The target is a PemK-like, MazF-like toxin from a type II toxin-antitoxin system in Sphingobacteriaceae. The site is a mostly helical surface bordered by strands and loops.

Target sequence: MSSLADSLGDEEHARFALDKLVIGTVIRTYVLDTHPPKEKRLIIVGESYDHISVVTVYINSKLNINVFPTKELQDLNPEFIQEGRSYLDHNSHVDCSSLHVLKKAFLAGIIGVSPDRNLGNVSEQDMKQIRSLIKSARTIKPSLKKRTDYSYKRNC

The starting design, a 66-residue minibinder with two helices: MSITDEEREIVEAMGEQLKEMKKEIRRRKRNGEDDEDSKALKRFYKQLVRFHANFVKGLIRRLAQQ

On the target, F106, G109, I110 and V113 form a nonpolar helical patch, with Y30 on a nearby strand and L32 and P37 in a loop. Another helical stretch presents the charged D10, E11 and R15 around A14.

Every structure and outcome here is a computed prediction, untested by experiment. Each round makes one or more swaps in the best binder so far, which I'll call the reference.

## Round 1: I10W, F44Y, R61T

Incorporating I10W in helix 1, with F44Y and R61T in helix 2, is predicted to reduce affinity. Neither the start nor this variant can be placed reliably on the target, so there are no contacts to explain the difference. The start remains the reference.

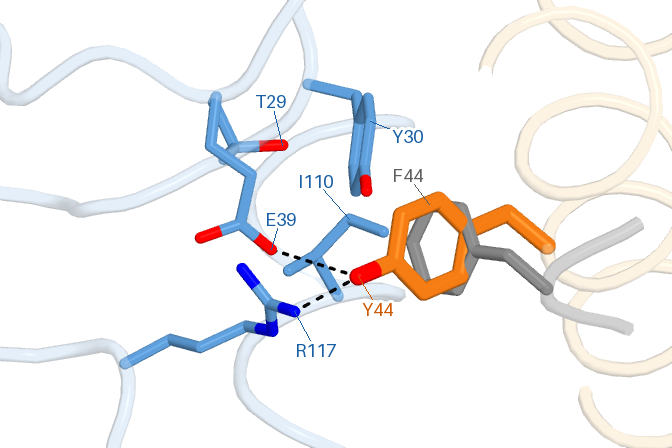
F44Y near target Y30, I110 and R117, with the old side chain gray, the new one orange and target residues blue. Throughout, dashed lines are the polar contacts of just the one model drawn; the description keeps to bonds found in a majority of the models.

## Round 2: A13N, F44L

Introduced into this binder, A13N and F44L are a predicted improvement for binding. The binder now has a defined placement, with N13 in helix 1 against target K103 and L44 in helix 2 against target Y30 and I110. Leucine plausibly suits those ring and aliphatic surfaces, though this round cannot divide the credit. Both swaps are kept.

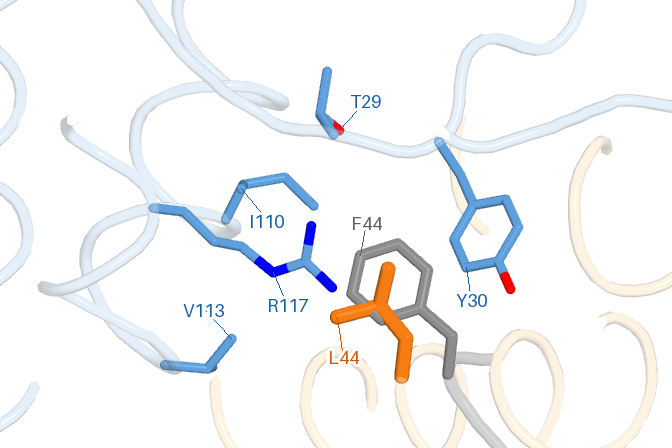
F44L beside target Y30, I110, V113 and R117.

## Round 3: E9Y, A40L, R61F, R62Y

Against the target, E9Y, A40L, R61F and R62Y make for a worse predicted binder, and all are dropped. In the reference, E9 meets target I52, A40 grazes target Y30, and R61 lies against target L4 while hydrogen bonding to target S7. R62 sits near target R15, a like charge. Removing that repulsion may not repay losing the hydrogen bond, but the variant has no dependable placement to check.

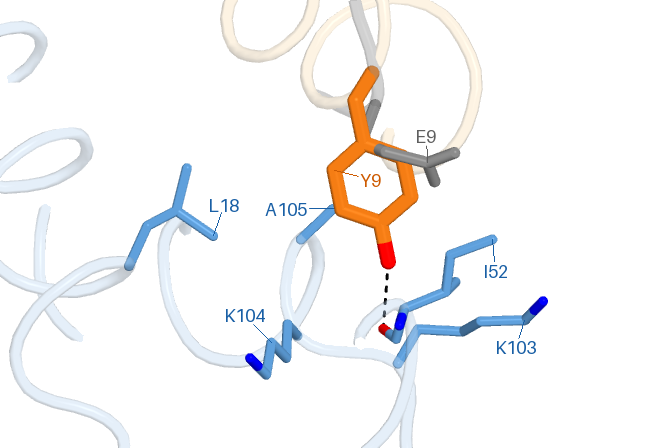
E9Y among target L18, I52 and K103.

## Round 4: L44F

If you make L44F in this binder, predicted binding to the target goes down sharply. L44 rests on target Y30 and I110, whereas restoring phenylalanine leaves the docking unresolved. This isolates leucine as necessary for the gain in round 2, perhaps because the larger ring cannot fit in these surroundings. L44 stays.

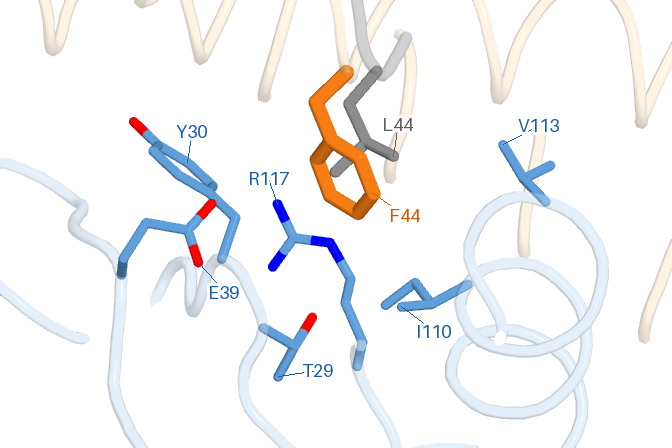
L44F with target Y30, E39, I110 and V113.

## Round 5: R27V, L41F, F51H

If the binder takes on R27V, L41F and F51H, its engagement with the target is expected to be impaired. R27 only brushes target P36, but L41 leans on target Y30, and F51 covers target D10, A14, G109 and V113. The variant finds no clear position. A more polar ring at 51 or extra bulk at 41 could be responsible, and none of the swaps is kept.

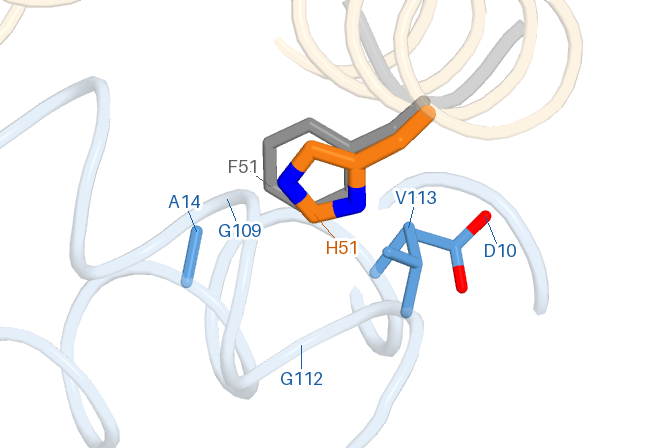
F51H facing target D10, A14, G109 and V113.

## Round 6: L48F

Incorporating L48F is predicted to reduce affinity greatly. In helix 2, L48 lies against target G109, I110 and V113, and with phenylalanine no reliable complex emerges. Glycine lets a partner helix come very close, so a rigid ring here may hold the two surfaces apart. The reference is unchanged.

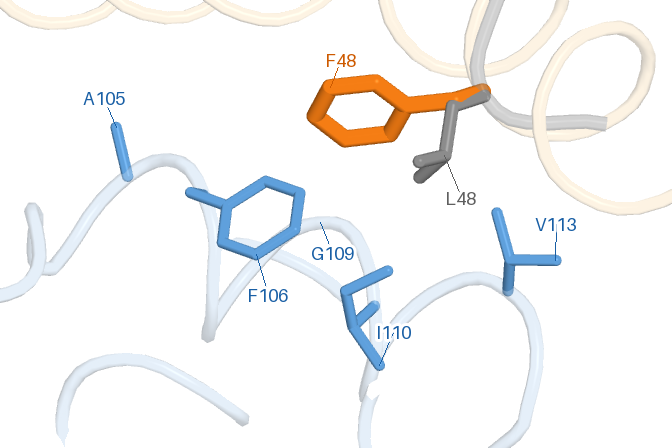
L48F opposite target F106, G109, I110 and V113.

## Round 7: Q17F, Q47E, F55Y, L63K

Introduced together, Q17F, Q47E, F55Y and L63K are a predicted setback for binding. In the reference, Q17 contacts target F106, Q47 contacts target V113, and F55 contacts target E11 and A14, while L63 has no lasting partner. The variant's placement is uncertain. New charge beside a valine could be costly, but the contacts don't identify a culprit. The set is discarded.

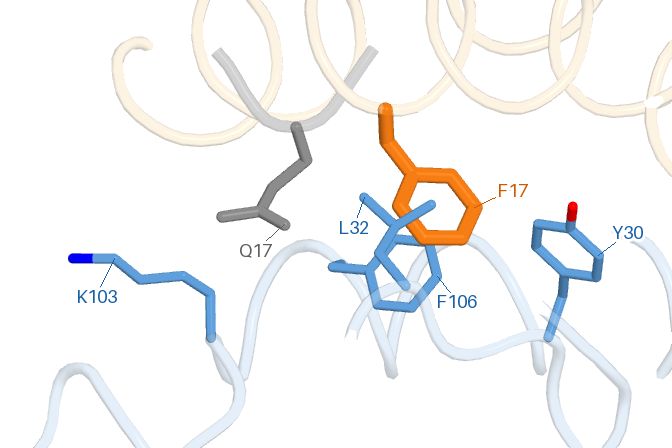
Q17F near target Y30, L32, K103 and F106.

## Round 8: M1N, M14L, E20R, I60R

Against the target, M1N, M14L, E20R and I60R make for a better predicted binder. In helix 1, M14 touches target G109, while the new L14 meets the ring of target F106. E20 only skims target L32, but R20 settles against it, plausibly using the nonpolar stem of its long side chain. Binder positions 1 and 60 make no steady contact either way, so the helix 1 swaps are the likelier contributors. All four carry forward.

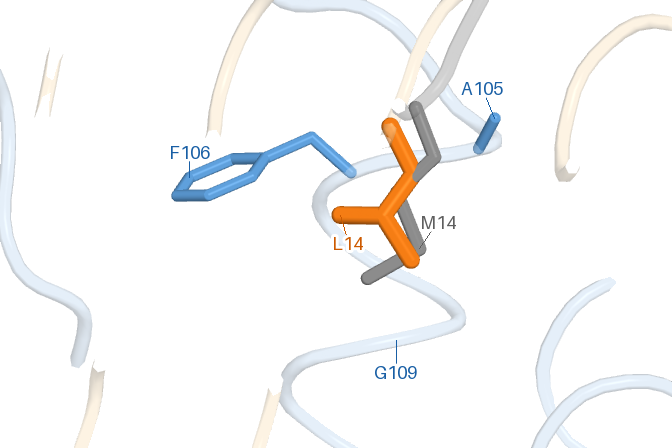
M14L beside target A105, F106 and G109.

## Round 9: R20P, E24V, L41F, L48P

If you make R20P, E24V, L41F and L48P, predicted binding goes down steeply. All four replace interface residues: R20 meets target L32, E24 target P37, L41 target Y30, and L48 the patch around target I110. The variant cannot be docked convincingly. Proline lacks the backbone NH that a helix needs, so putting one in each helix probably distorts both. Nothing is kept.

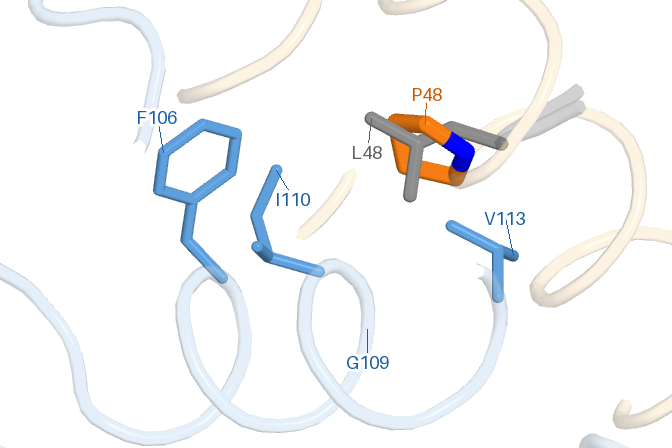
L48P laid onto the earlier design's pose, near target F106, G109, I110 and V113.

## Round 10: L44F

If the updated binder takes on L44F, its predicted engagement is severely impaired. L44 now touches target I110 and R117, and phenylalanine again leaves the binder without a settled position. The round 8 swaps apparently do nothing to accommodate the ring, so leucine remains.

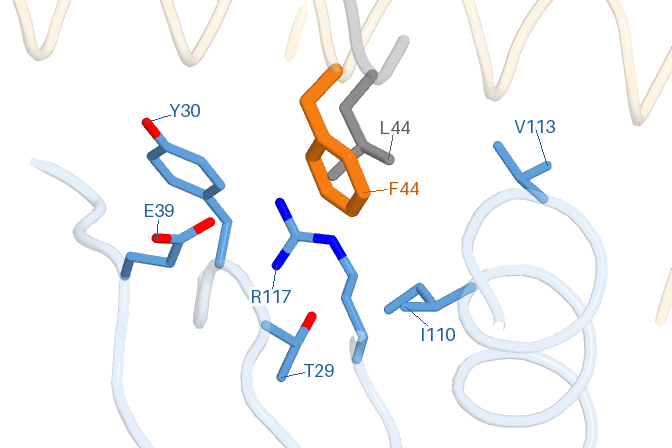
L44F among target Y30, I110, V113 and R117.

## Round 11: Q17F, R26A, L48S

Incorporating Q17F, R26A and L48S is predicted to boost affinity. Where Q17 reaches only target F106, F17 joins a hydrophobic cluster of target Y30, L32, F106 and I110. The small S48 keeps target V113 but gives up target G109 and I110. Position 26 stays off the interface.

The neighbours shift too. Binder N13 gains target A105 and F106, and binder L59 gains target E11, while binder E9, L14 and L44 lose target I52, F106 and I110, respectively. Q17F also appears in the losing set of round 7, so it may need the room that S48 frees, or its companions there may mask a benefit. All three swaps enter the reference.

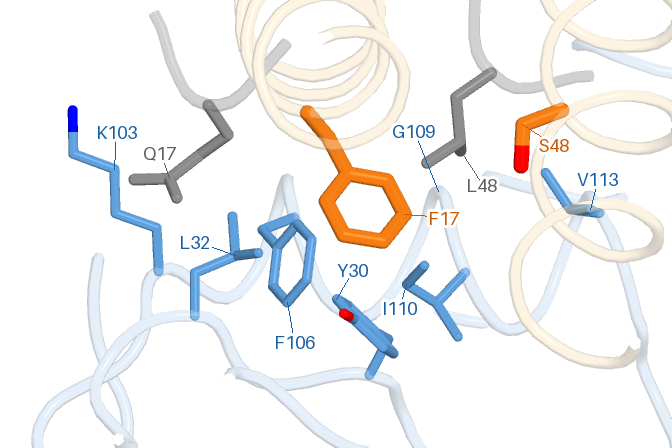
Q17F and L48S with target Y30, L32, F106, I110 and V113.

## Round 12: R20F, R28W, L44Q, S48I

Introduced into this binder, R20F, R28W, L44Q and S48I are a major predicted setback. In the reference, R28 hydrogen bonds to target Y30 and the backbone of target P37, while R20, L44 and S48 touch target L32, R117 and V113, respectively. No trustworthy arrangement remains afterwards. Lost hydrogen bonds, polarity at 44 and branched bulk at 48 are all possible causes, and the set is dropped.

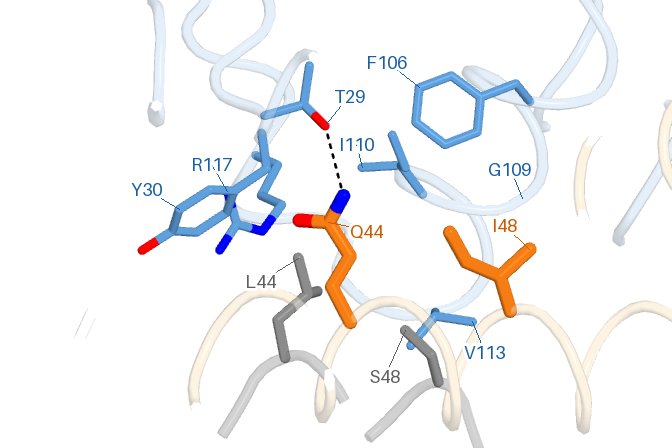
L44Q and S48I near target Y30, I110, V113 and R117.

## Round 13: L44F

Against the target, L44F now makes for a far better predicted binder, and it is kept. L44 touches only target R117, whereas F44 spans target Y30, I110, V113 and R117. Binder Q47 also comes to lie against target V113 and hydrogen bonds to its backbone, although binder R28 loses its bond to target Y30.

The same swap loses heavily in rounds 4 and 10, and only Q17F, R26A and L48S separate this attempt from the latter. Position 48 is one helical turn from 44, so my inference is that serine makes room for the ring, possibly helped by F17 reseating the interface. A swap's value can reverse when its neighbours change.

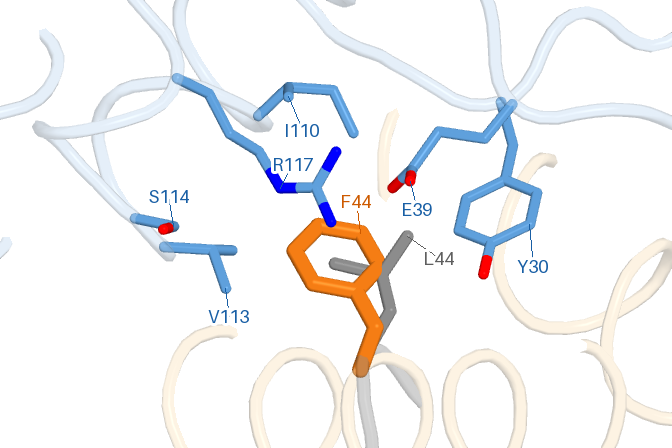
L44F beside target Y30, I110, V113, S114 and R117.

## Round 14: L63K

If you make L63K, predicted binding stays roughly put. Near the end of helix 2, neither leucine nor lysine holds a contact with the target, which probably explains why the added charge matters so little. The reference keeps L63.

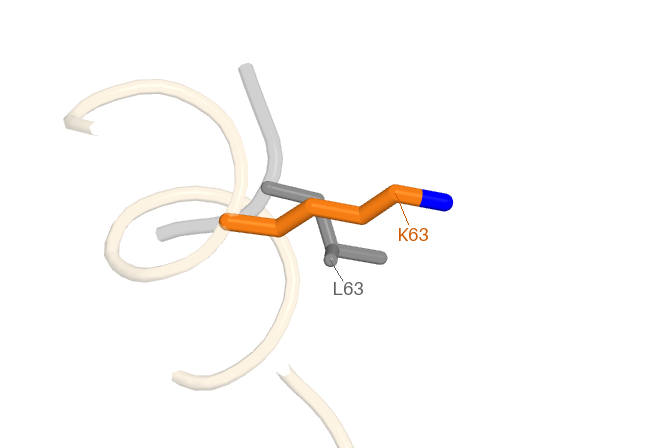
L63K, with no target residue close enough to be drawn.

## Round 15: I3V, F55Y

If the binder takes on I3V and F55Y, its engagement is expected to be largely preserved. Loop position 3 stays clear of the target. Y55 retains the contacts of F55 with target E11 and A14 and adds target D10, while binder L14 loses target G109. The ring seems to tolerate a hydroxyl at this polar edge, but neither swap is adopted.

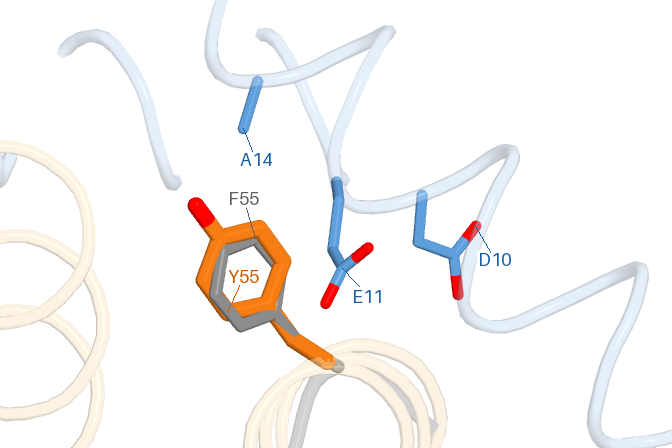
F55Y against target D10, E11 and A14.

## Round 16: I3V, E6D, I25V, Q47E

Incorporating I3V, E6D, I25V and Q47E is not predicted to alter affinity appreciably. Like E6, D6 touches target L18, and position 25 has no partner. E47 loses glutamine's hydrogen bond to the backbone of target V113 and hardly reaches that residue, consistent with a carboxylate lacking a donor. Binder L14 also loses target V113, but binder V3 and E7 pick up target R15, which may compensate. The reference stands.

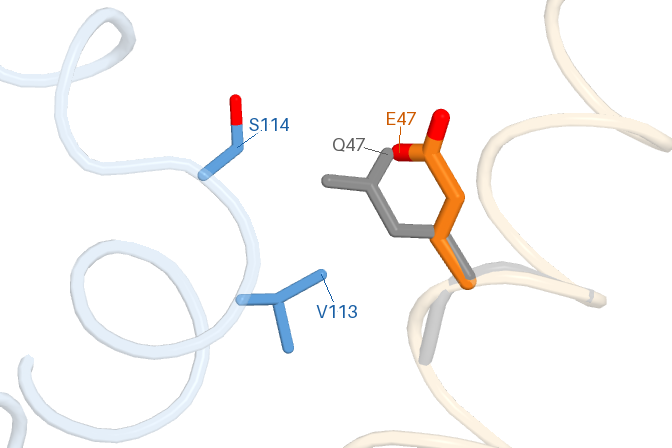
Q47E next to target V113 and S114.

## Round 17: E6D, R50A

Introduced into this binder, E6D and R50A are predicted to be about neutral for binding. The shorter acid still reaches target L18, and position 50 engages nothing steadily before or after. Binder E7 gains target R15, while binder L14 and R61 lose target G109 and L4, respectively. These shifts appear minor or offsetting, and neither swap is retained.

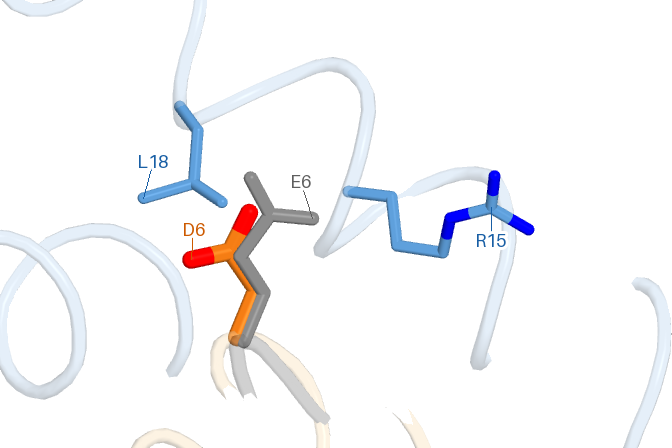
E6D near target R15 and L18.

## Round 18: R28W, K57T

Against the target, R28W and K57T make for a worse predicted binder. Position 57 is off the interface, which points toward 28. There, arginine's hydrogen bond to the backbone of target P37 gives way to tryptophan resting on target P36 and P37. Binder E24 gains a hydrogen bond to target H35, but the binder's L59 backbone loses one to target E11, and binder L14 loses target V113. The new nonpolar contact seems a poor trade, and both swaps are dropped.

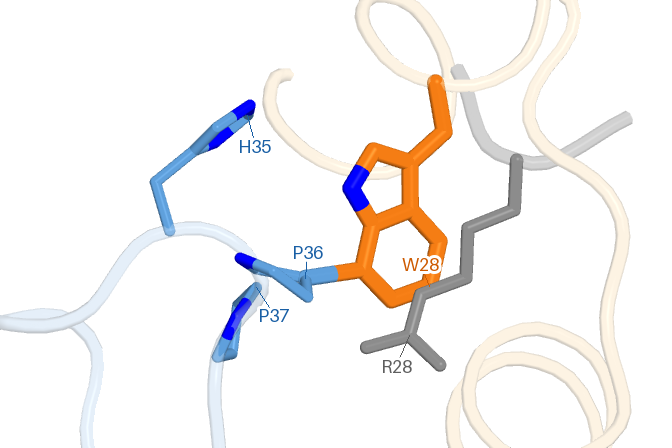
R28W beside target H35, P36 and P37.

## Round 19: F17N, R20L

If you make F17N and R20L, predicted binding goes down a long way. N17 keeps only target F106, giving up target Y30, L32 and I110. L20 still touches target L32 but cannot supply arginine's hydrogen bond to its backbone. Binder L14 and Q47 also let go of target V113. Emptying the hydrophobic cluster probably matters most, though the two swaps are not separated. Neither is kept.

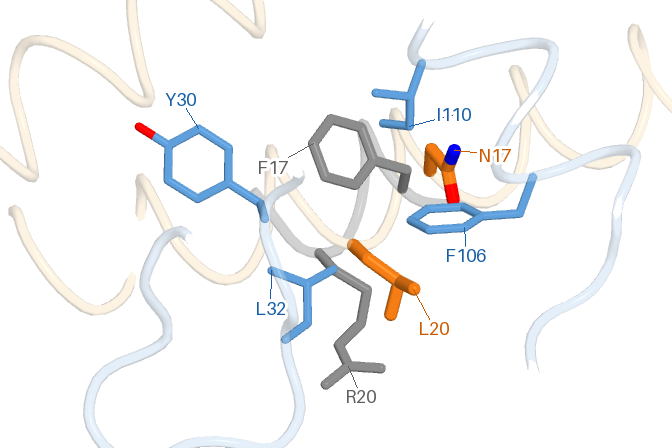
F17N and R20L with target Y30, L32, F106 and I110.

## What this target wants

The best design comes from round 13 and is predicted to bind far better than the start. It carries M1N, A13N, M14L, Q17F, E20R, R26A, L48S and I60R, with position 44 back at its original phenylalanine.

Final sequence: NSITDEEREIVENLGEFLKRMKKEIARRKRNGEDDEDSKALKRFYKQSVRFHANFVKGLRRRLAQQ

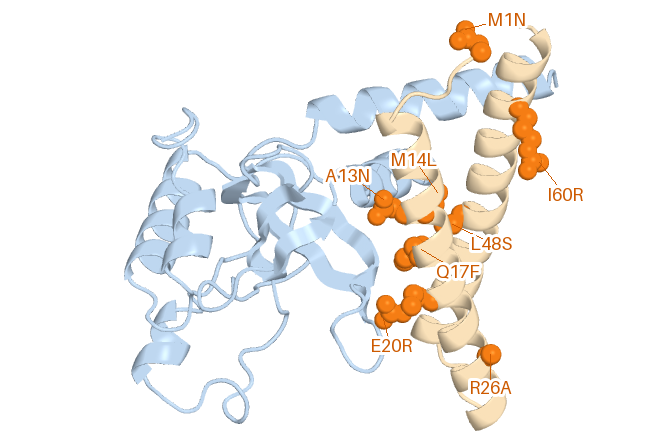
The whole final complex, with the target pale blue, the binder pale orange and side chains that differ from the start as orange spheres.

The predictions favor aromatic rings at binder positions 17 and 44, sharing target Y30 and I110, together with a small residue at 48. Binder L14, L41 and F51 extend this nonpolar surface, and either phenylalanine or tyrosine serves at 55. Around it, they favor long hydrogen bond donors at binder positions 20 and 28, where arginines reach the backbone of target L32 and P37. Binder Q47 adds a bond to target V113 and binder E7 a salt bridge to target R15, though Q47 appears replaceable and E7 is never varied.

Binder positions 3, 6, 25, 50 and 63 tolerate the swaps tried in the final background. The predictions argue against proline within either helix, a large ring at 48, and trading away the ring at 17 together with the donor at 20. Above all, they favor choosing the central residues together: F44 is costly alongside Q17 and L48, but a large gain alongside F17 and S48.